The target is the small ribosomal subunit protein bS6m from fungi, a component of the mitochondrial ribosome. The binding site lies where one face of a helix runs beside a strand, and the binder is a nanobody.

Target sequence: MPLYELIGIVRPGKIAEVREIAKTTSTLILNAGGVIRGITNWGTFLLPSPQRRHNAVYHFGHHFIVRFDSSSRTQHAVRRTLGLDPRMIRYSVVKMGSTLDEIKDVAGKAEWAPRPGKI

Starting nanobody: DVQLVESGGGLVHPGGSLRLSCAASGRTSSLIEMGWFRQAPGKDREFVAAILEMLDLTYYADSVQGRFTISRDNDKNSVYLQMNSLKPEDTAVYYCAASTEVRRPRNEKYYQYWGRGTQVTVSS

Co-folded model of the target and the binder:
Amino acid sequence: MPLYELIGIVRPGKIAEVREIAKTTSTLILNAGGVIRGITNWGTFLLPSPQRRHNAVYHFGHHFIVRFDSSSRTQHAVRRTLGLDPRMIRYSVVKMGSTLDEIKDVAGKAEWAPRPGKI
Amino acid sequence: DVQLVESGGGLVHPGGSLRLSCAASGRTSSLIEMGWFRQAPGKDREFVAAILEMLDLTYYADSVQGRFTISRDNDKNSVYLQMNSLKPEDTAVYYCAASTEVRRPRNEKYYQYWGRGTQVTVSS
Repeated sequence: MPLYELIGIVRPGKIAEVREIAKTTSTLILNAGGVIRGITNWGTFLLPSPQRRHNAVYHFGHHFIVRFDSSSRTQHAVRRTLGLDPRMIRYSVVKMGSTLDEIKDVAGKAEWAPRPGKI
Repeated sequence: DVQLVESGGGLVHPGGSLRLSCAASGRTSSLIEMGWFRQAPGKDREFVAAILEMLDLTYYADSVQGRFTISRDNDKNSVYLQMNSLKPEDTAVYYCAASTEVRRPRNEKYYQYWGRGTQVTVSS
């Protein structure tokens, strides 16, 4: 199974929305036989440029990261699910590797609350 | 390396409650999942509960659903199992387990680190 990294940007204001989106994403991956390697909560910070989503313009977004192994089909299902969520400002999924040697040393962490001095 | 230490076991009457704790130490920053398994005398070890840390995504064995609650401490690398409405069939050694990844939370073979266990006895 290839290793992917999802970076999601959620509308700011409610941590519960970010947690629910990450939970939905993780559940989808696990139900399809995938693996969760790490979940990171980067918190809310200024976007490089304002982003329009539906009827709102966002200057800030709550960033979270999920590293996971899945099939390509599962990864596309994740993209589809996130693309339909009106709370999502933006997301990207990057394929990190697909061979054992490429992915065996990638560390996974669960880090939900960012700490001062860490980006 | 990761070390897990269970505590909170003991003797309790049927219908009583116990709270188990599991403290993780060492290189804990890579842990993403913690869970509880149990083994009664003469039986195979069985899944009890698991939590994907930080998301509070939880899994329970059918036999404990609604009676046991797994939770974590935001400030510590500790996981708890609140056991309510205890029954004699809950008598077992309870083991804490942890993993650096989440695959099949109910399958013990995917947990990398294990504690030494704590005895829970439910008896009159």

Residues are numbered sequentially along each chain, not by an antibody scheme. The target's helix presents Arg19, Ala22, Lys23, Ser26, Thr27 and Leu30, and the strand runs from Val35 to Ile39. At the start, the nanobody's CDR1 places Ile32 against the target's Gly38, while Leu55 and Leu57 in CDR2 rest on the helix. In CDR3, Glu101, Val102 and Arg103 meet the beginning of the strand. Nothing here is measured in a lab: every structure and every outcome is a computed prediction.

Each variant is built on the best design so far and compared with it. Mutations always refer to the nanobody, and they come in pairs, so an effect can rarely be assigned to just one.

S29D + V102I is predicted to be strongly deleterious. Ser29 in CDR1 has no stable contact to lose, but Val102 packs against the target's Leu30 and Ile36 and forms a backbone-to-backbone hydrogen bond with Ile36. The variant has no reliable binding pose. Isoleucine adds only one carbon, so the space around Val102 may be tight, although the new charge at position 29 could also be responsible.

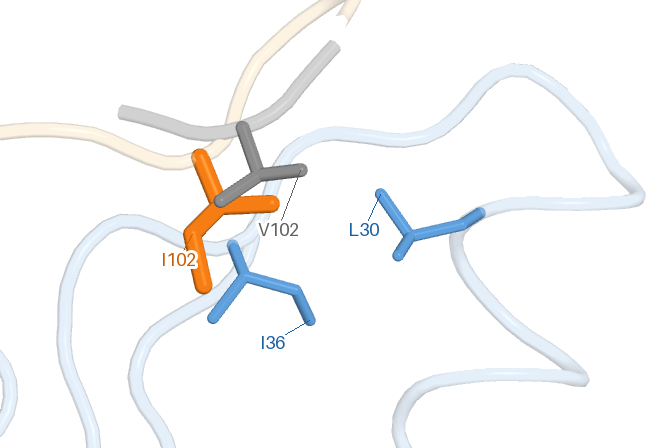
V102I beside the target's Leu30 and Ile36, with the old side chain in gray, the new one in orange and target residues in blue. These views use one predicted model apiece and draw its polar contacts as dashes; some don't hold up in repeat predictions, and the text doesn't count them.

With M54K + V102Y, the modelled interface deteriorates sharply. Met54 in CDR2 only grazes the target's Arg19, and a lysine there would bring like charges together. Tyrosine puts a large ring where valine fits against Leu30 and Ile36. Either could explain why the nanobody can no longer be placed with confidence.

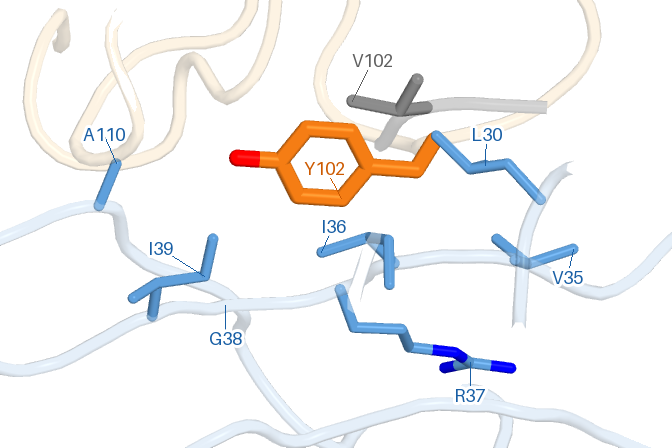
V102Y overlaid on the earlier design's pose, near the target's Leu30 and the strand from Val35 to Ile39.

M54E + L55I is expected to help. Where Met54 brushed Arg19, Glu54 packs against the target's Ile39 and Lys118, and its negative charge may suit this basic neighbourhood. Ile55 keeps the contacts that leucine made with Ala22, Lys23 and Ile39, though the nanobody's Ile32 comes away from Gly38. This variant becomes the best design so far, and both mutations are carried forward.

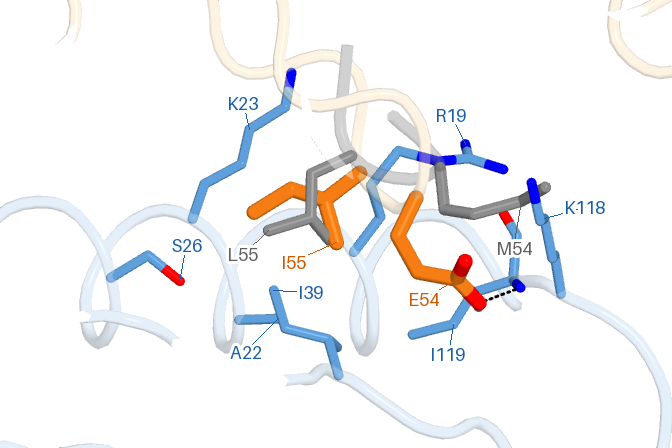
L55I and M54E with target residues including Arg19, Ala22, Lys23, Ile39 and Lys118.

E101G + R103K comes out far behind in the prediction. Both original residues lie against the target's Val35. Lys103 still does, but Gly101 has no side chain and makes only slight contact with Ile36. The pose shifts, returning Ile32 to Gly38 but costing Val102 its packing on Ile36. A flexible glycine may leave CDR3 less well positioned along the strand.

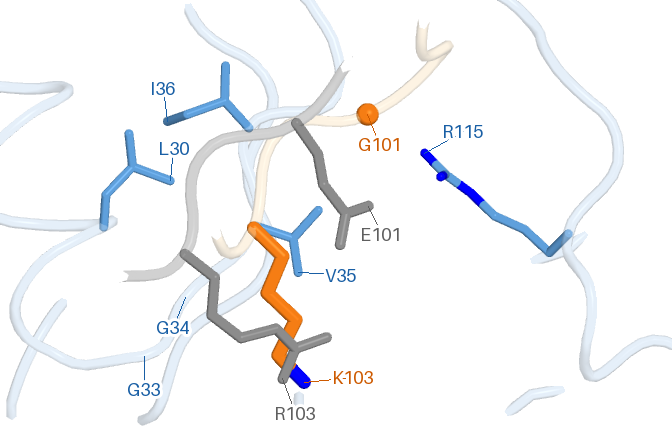
R103K and E101G near the target's Leu30, Gly34, Val35 and Ile36.

D56G + Y59N is predicted to be highly damaging. The nanobody's Asp56 just reaches the target's Lys23, as does the glycine replacing it, while Asn59 gives up the faint contact between Tyr59 and Leu30. These small changes do not explain so large an effect. Aspartate may offer a useful charge near Lys23, or the two original residues may support the shape of CDR2.

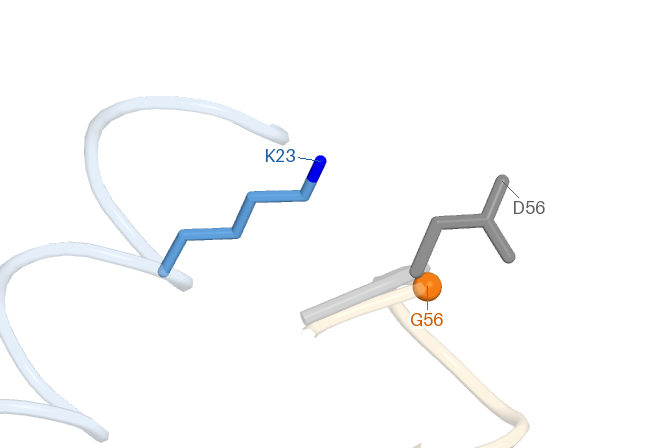
D56G beside the target's Lys23.

The modelled interface improves with I32L + E53L. In the best design so far, Ile32 packs only on the target's Arg37, whereas Leu32 spans Ile36, Arg37 and Gly38. Leucine branches farther from the backbone than isoleucine, which may let it lie better across the strand. Position 53 has no lasting target contact as either residue, though it could contribute indirectly. Both mutations are kept in the new best design so far.

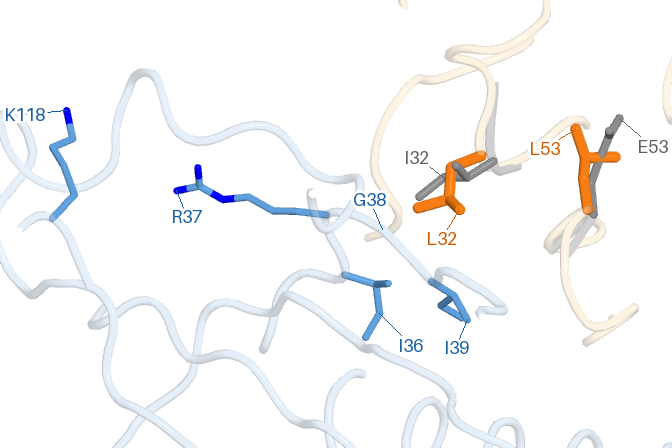
I32L and E53L with the target's Ile36 to Ile39 and Lys118.

E101F + R104G is expected to hurt. Phe101 still packs on the target's Val35, but Gly104 loses the arginine's hydrogen bond to Asn31 and retains only light contact with Leu30 and Gly34. The nanobody also moves. Its Glu54 gains Thr40 and Asn41, and Ile55 forms a backbone hydrogen bond to Arg19 while leaving Ala22 and Lys23. The new contacts apparently do not make up for those lost along the helix.

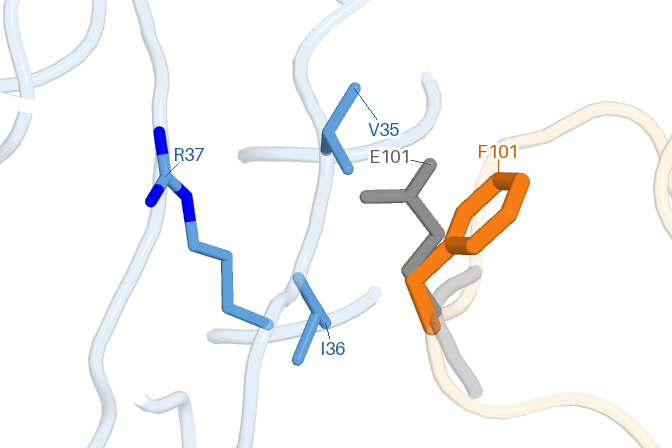
E101F beside the target's Val35, Ile36 and Arg37.

I55R + E101K is predicted to be severely deleterious. Ile55 sits between helix and strand, against the target's Ala22, Lys23 and Ile39, a largely nonpolar spot that probably suits a long, charged arginine poorly. Meanwhile, Glu101 beside Val35 has its charge reversed, on a strand that already carries Arg37. No dependable pose emerges.

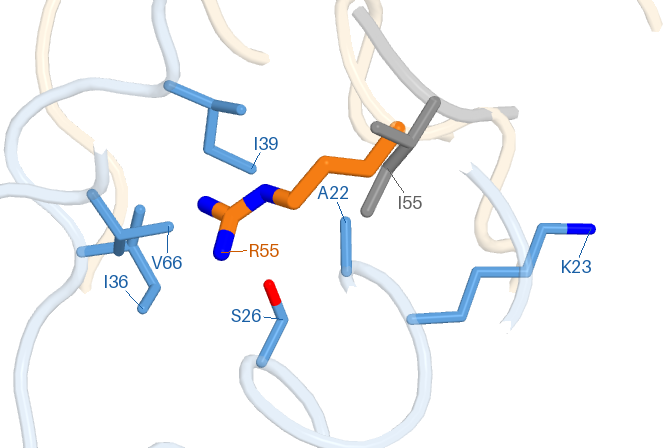
I55R overlaid on the earlier design's pose, among target residues including Ala22, Lys23, Ser26 and Ile39.

For L32Y + R103V, the prediction puts the variant far behind, with its placement on the target uncertain. Tyrosine may be too bulky for the stretch from Ile36 to Gly38 that Leu32 covers. Valine is much shorter than Arg103 and may fail to reproduce its packing on the target's Val35.

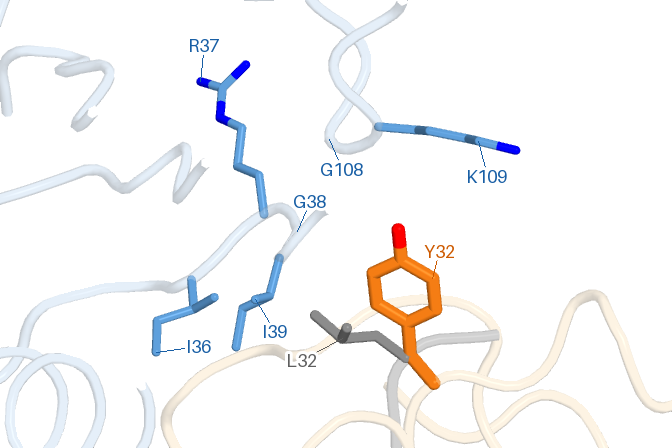
L32Y near the target's Ile36 to Ile39, Gly108 and Lys109.

L57R + E101D is expected to hurt badly. The nanobody's Leu57 packs against the target's Lys23, presumably along the hydrocarbon part of that side chain, and arginine would set one positive charge next to another. Aspartate keeps the charge of Glu101 but has less reach toward Val35. The model settles on no convincing complex, so neither explanation can be checked.

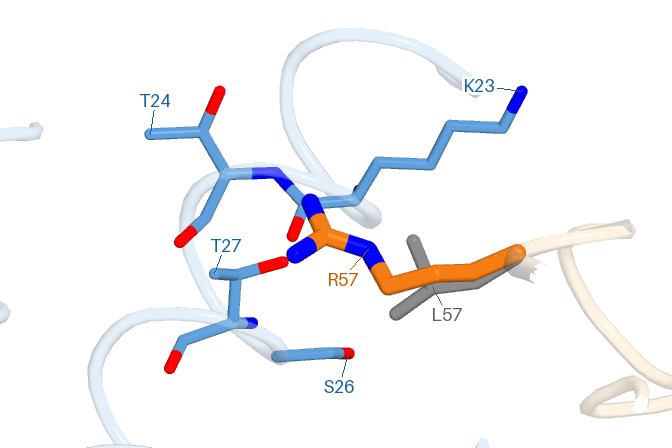
L57R overlaid on the earlier design's pose, beside the target's Lys23, Thr24, Ser26 and Thr27.

The modelled interface deteriorates with Y59W + R103M. Trp59 packs on the target's Leu30, where Tyr59 only skimmed Thr27 and Leu30, and Met103 keeps the arginine's contact with Val35. The contacts alone therefore do not account for the decline. The pose shifts, however, which suggests that the larger ring or the loss of arginine disturbs the overall fit.

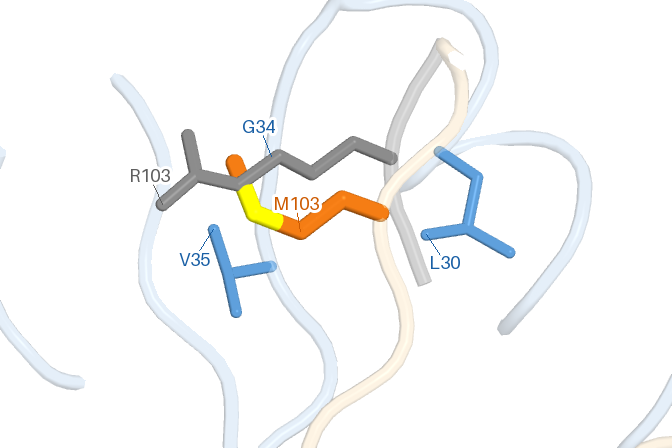
R103M with the target's Leu30, Gly34 and Val35.

D56W + R103I is predicted to be very damaging and leaves no trustworthy pose. Tryptophan replaces the small, acidic Asp56 near the target's Lys23, and isoleucine replaces Arg103 against Val35. Both mutations make the nanobody's surface more hydrophobic, but that is probably of little use if the shape is unsuitable or a helpful charge disappears.

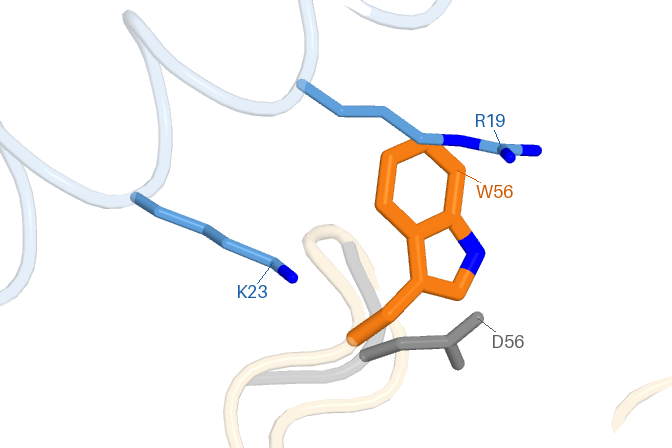
D56W overlaid on the earlier design's pose, near the target's Arg19 and Lys23.

V102L + R106A comes out a long way behind in the prediction, and the binding mode becomes uncertain. Arg106 in CDR3 has only a glancing contact with the target's Leu30, whereas Val102 both packs there and pairs its backbone with Ile36. Leucine is larger and lacks valine's branch next to the backbone, so it may disturb that pairing. An effect of losing Arg106 cannot be excluded.

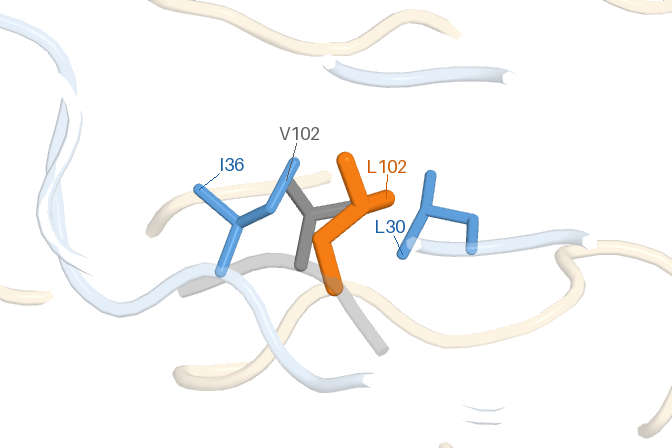
V102L beside the target's Leu30 and Ile36.

R104A + Y110N is predicted to be neutral. Ala104 still packs on the target's Leu30 but cannot make the arginine's hydrogen bond to Asn31, which suggests that this bond is dispensable. Position 110 in CDR3 has no persistent target contact before or after. The best design so far stays unchanged.

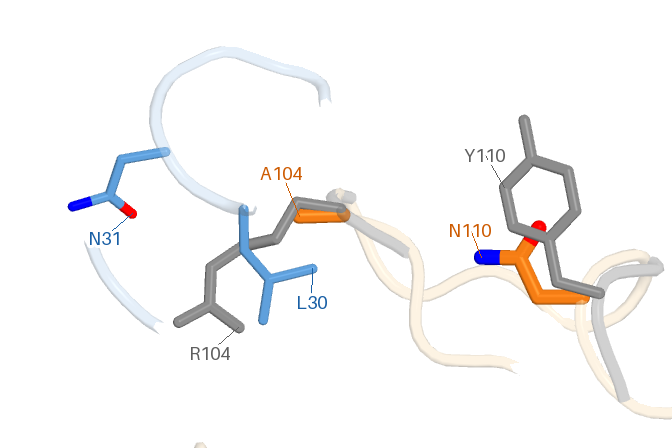
R104A and Y110N, with the target's Leu30 and Asn31.

L57G + T100V is expected to hurt greatly. Glycine removes the side chain that packs on the target's Lys23 and may also loosen CDR2. Thr100 in CDR3 makes marginal contact with Arg37, and valine keeps its shape while removing its hydroxyl. The lost leucine seems the likelier cause, but there is no reliable pose to confirm it.

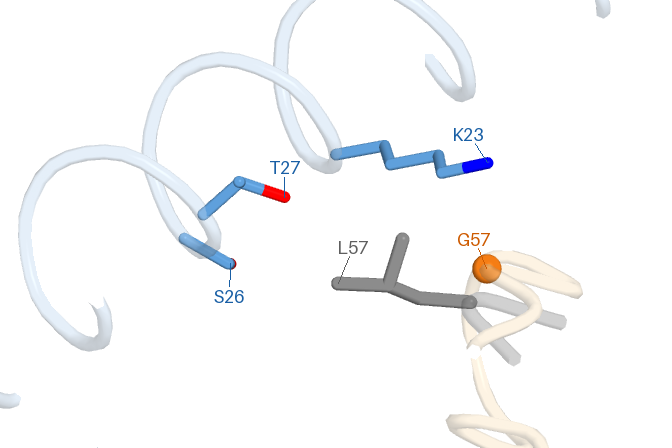
L57G near the target's Lys23, Ser26 and Thr27.

With L57I + V102P, the modelled interface deteriorates drastically and no clear pose remains. Proline lacks the backbone NH that other residues donate to hydrogen bonds, so it could break the pairing between position 102 and the target's Ile36. Isoleucine at position 57 is a milder change, although its different branching may fit less well against Lys23.

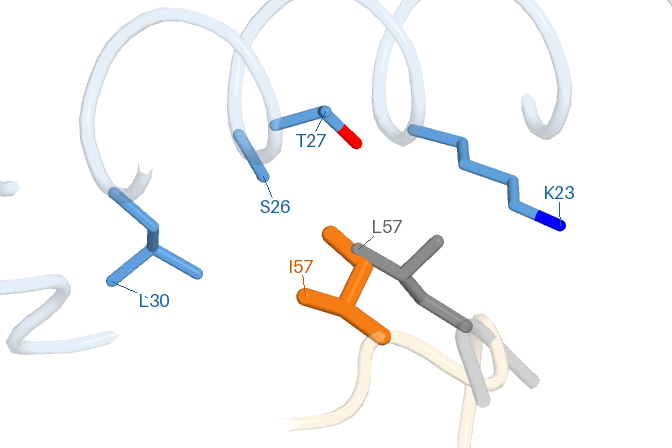
L57I near the target's Lys23, Ser26, Thr27 and Leu30.

E33I + R104A is predicted to be advantageous. Neither Glu33 nor Ile33 in CDR1 holds a contact with the target. Ala104 loses the hydrogen bond to Asn31 and only brushes Leu30, and the nanobody's Leu52 stops packing on Ile39, so the contacts do not explain the gain. Because R104A was neutral alongside Y110N, Ile33 may be helping, perhaps by supporting the binding loops, but no variant tests it alone. Both mutations are carried forward.

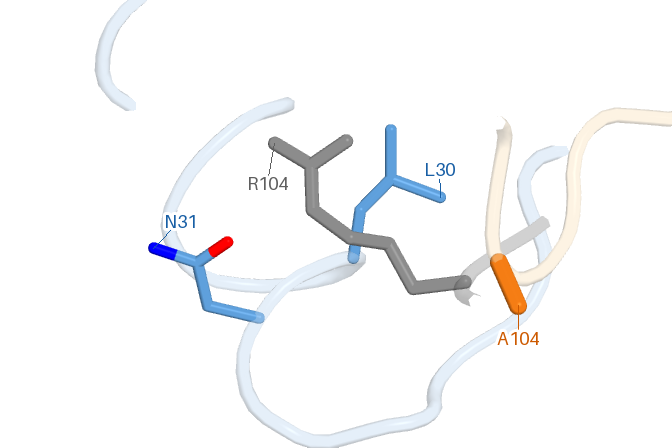
R104A beside the target's Leu30 and Asn31.

The best design overall carries I32L + E33I + E53L + M54E + L55I + R104A. It comes out far ahead of the starting nanobody in the prediction, and its interface is modelled with confidence.

Final nanobody: DVQLVESGGGLVHPGGSLRLSCAASGRTSSLLIMGWFRQAPGKDREFVAAILLEIDLTYYADSVQGRFTISRDNDKNSVYLQMNSLKPEDTAVYYCAASTEVRAPRNEKYYQYWGRGTQVTVSS

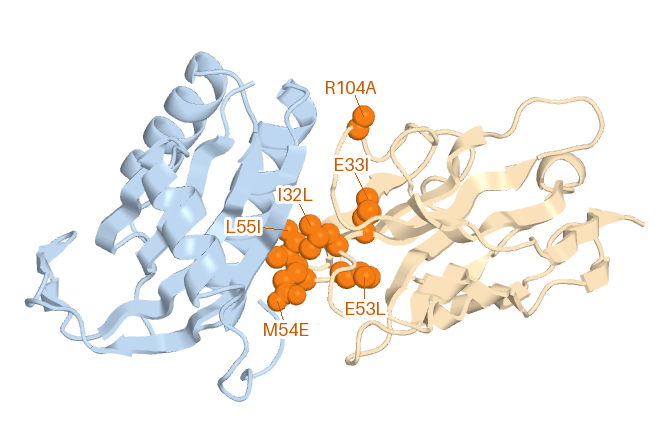
The final complex, with the target in pale blue, the nanobody in pale orange and the side chains that differ from the start as orange spheres.

On this target, the predictions favor compact aliphatic side chains fitted along the helix and strand. In the nanobody, Val102 packs on the target's Leu30 and hydrogen-bonds to the backbone of Ile36, while Leu32 covers Ile36 to Gly38. Ile55 meets Ala22, Lys23, Ile39 and Ile119, and Leu57 rests on Lys23. Around these, the predictions favor an acidic Glu54 against Ile39 and the long Arg103 against Val35. They also support keeping Asp56, Tyr59 and Glu101, since every variant that replaces one of them falls behind. Position 104 can be as small as alanine, and nonpolar residues at 33 and 53 accompany gains without steady target contact.

The changes to avoid, as far as paired mutations can show, are larger residues or proline at 102, bulky rings at 32 and 56, and glycine in place of the contacting side chains in CDR2 and CDR3. Variants that add positive charge at 54, 55, 57 or 101 are all predicted to be strongly damaging, as might be expected at a site lined by the target's Arg19, Lys23 and Arg37.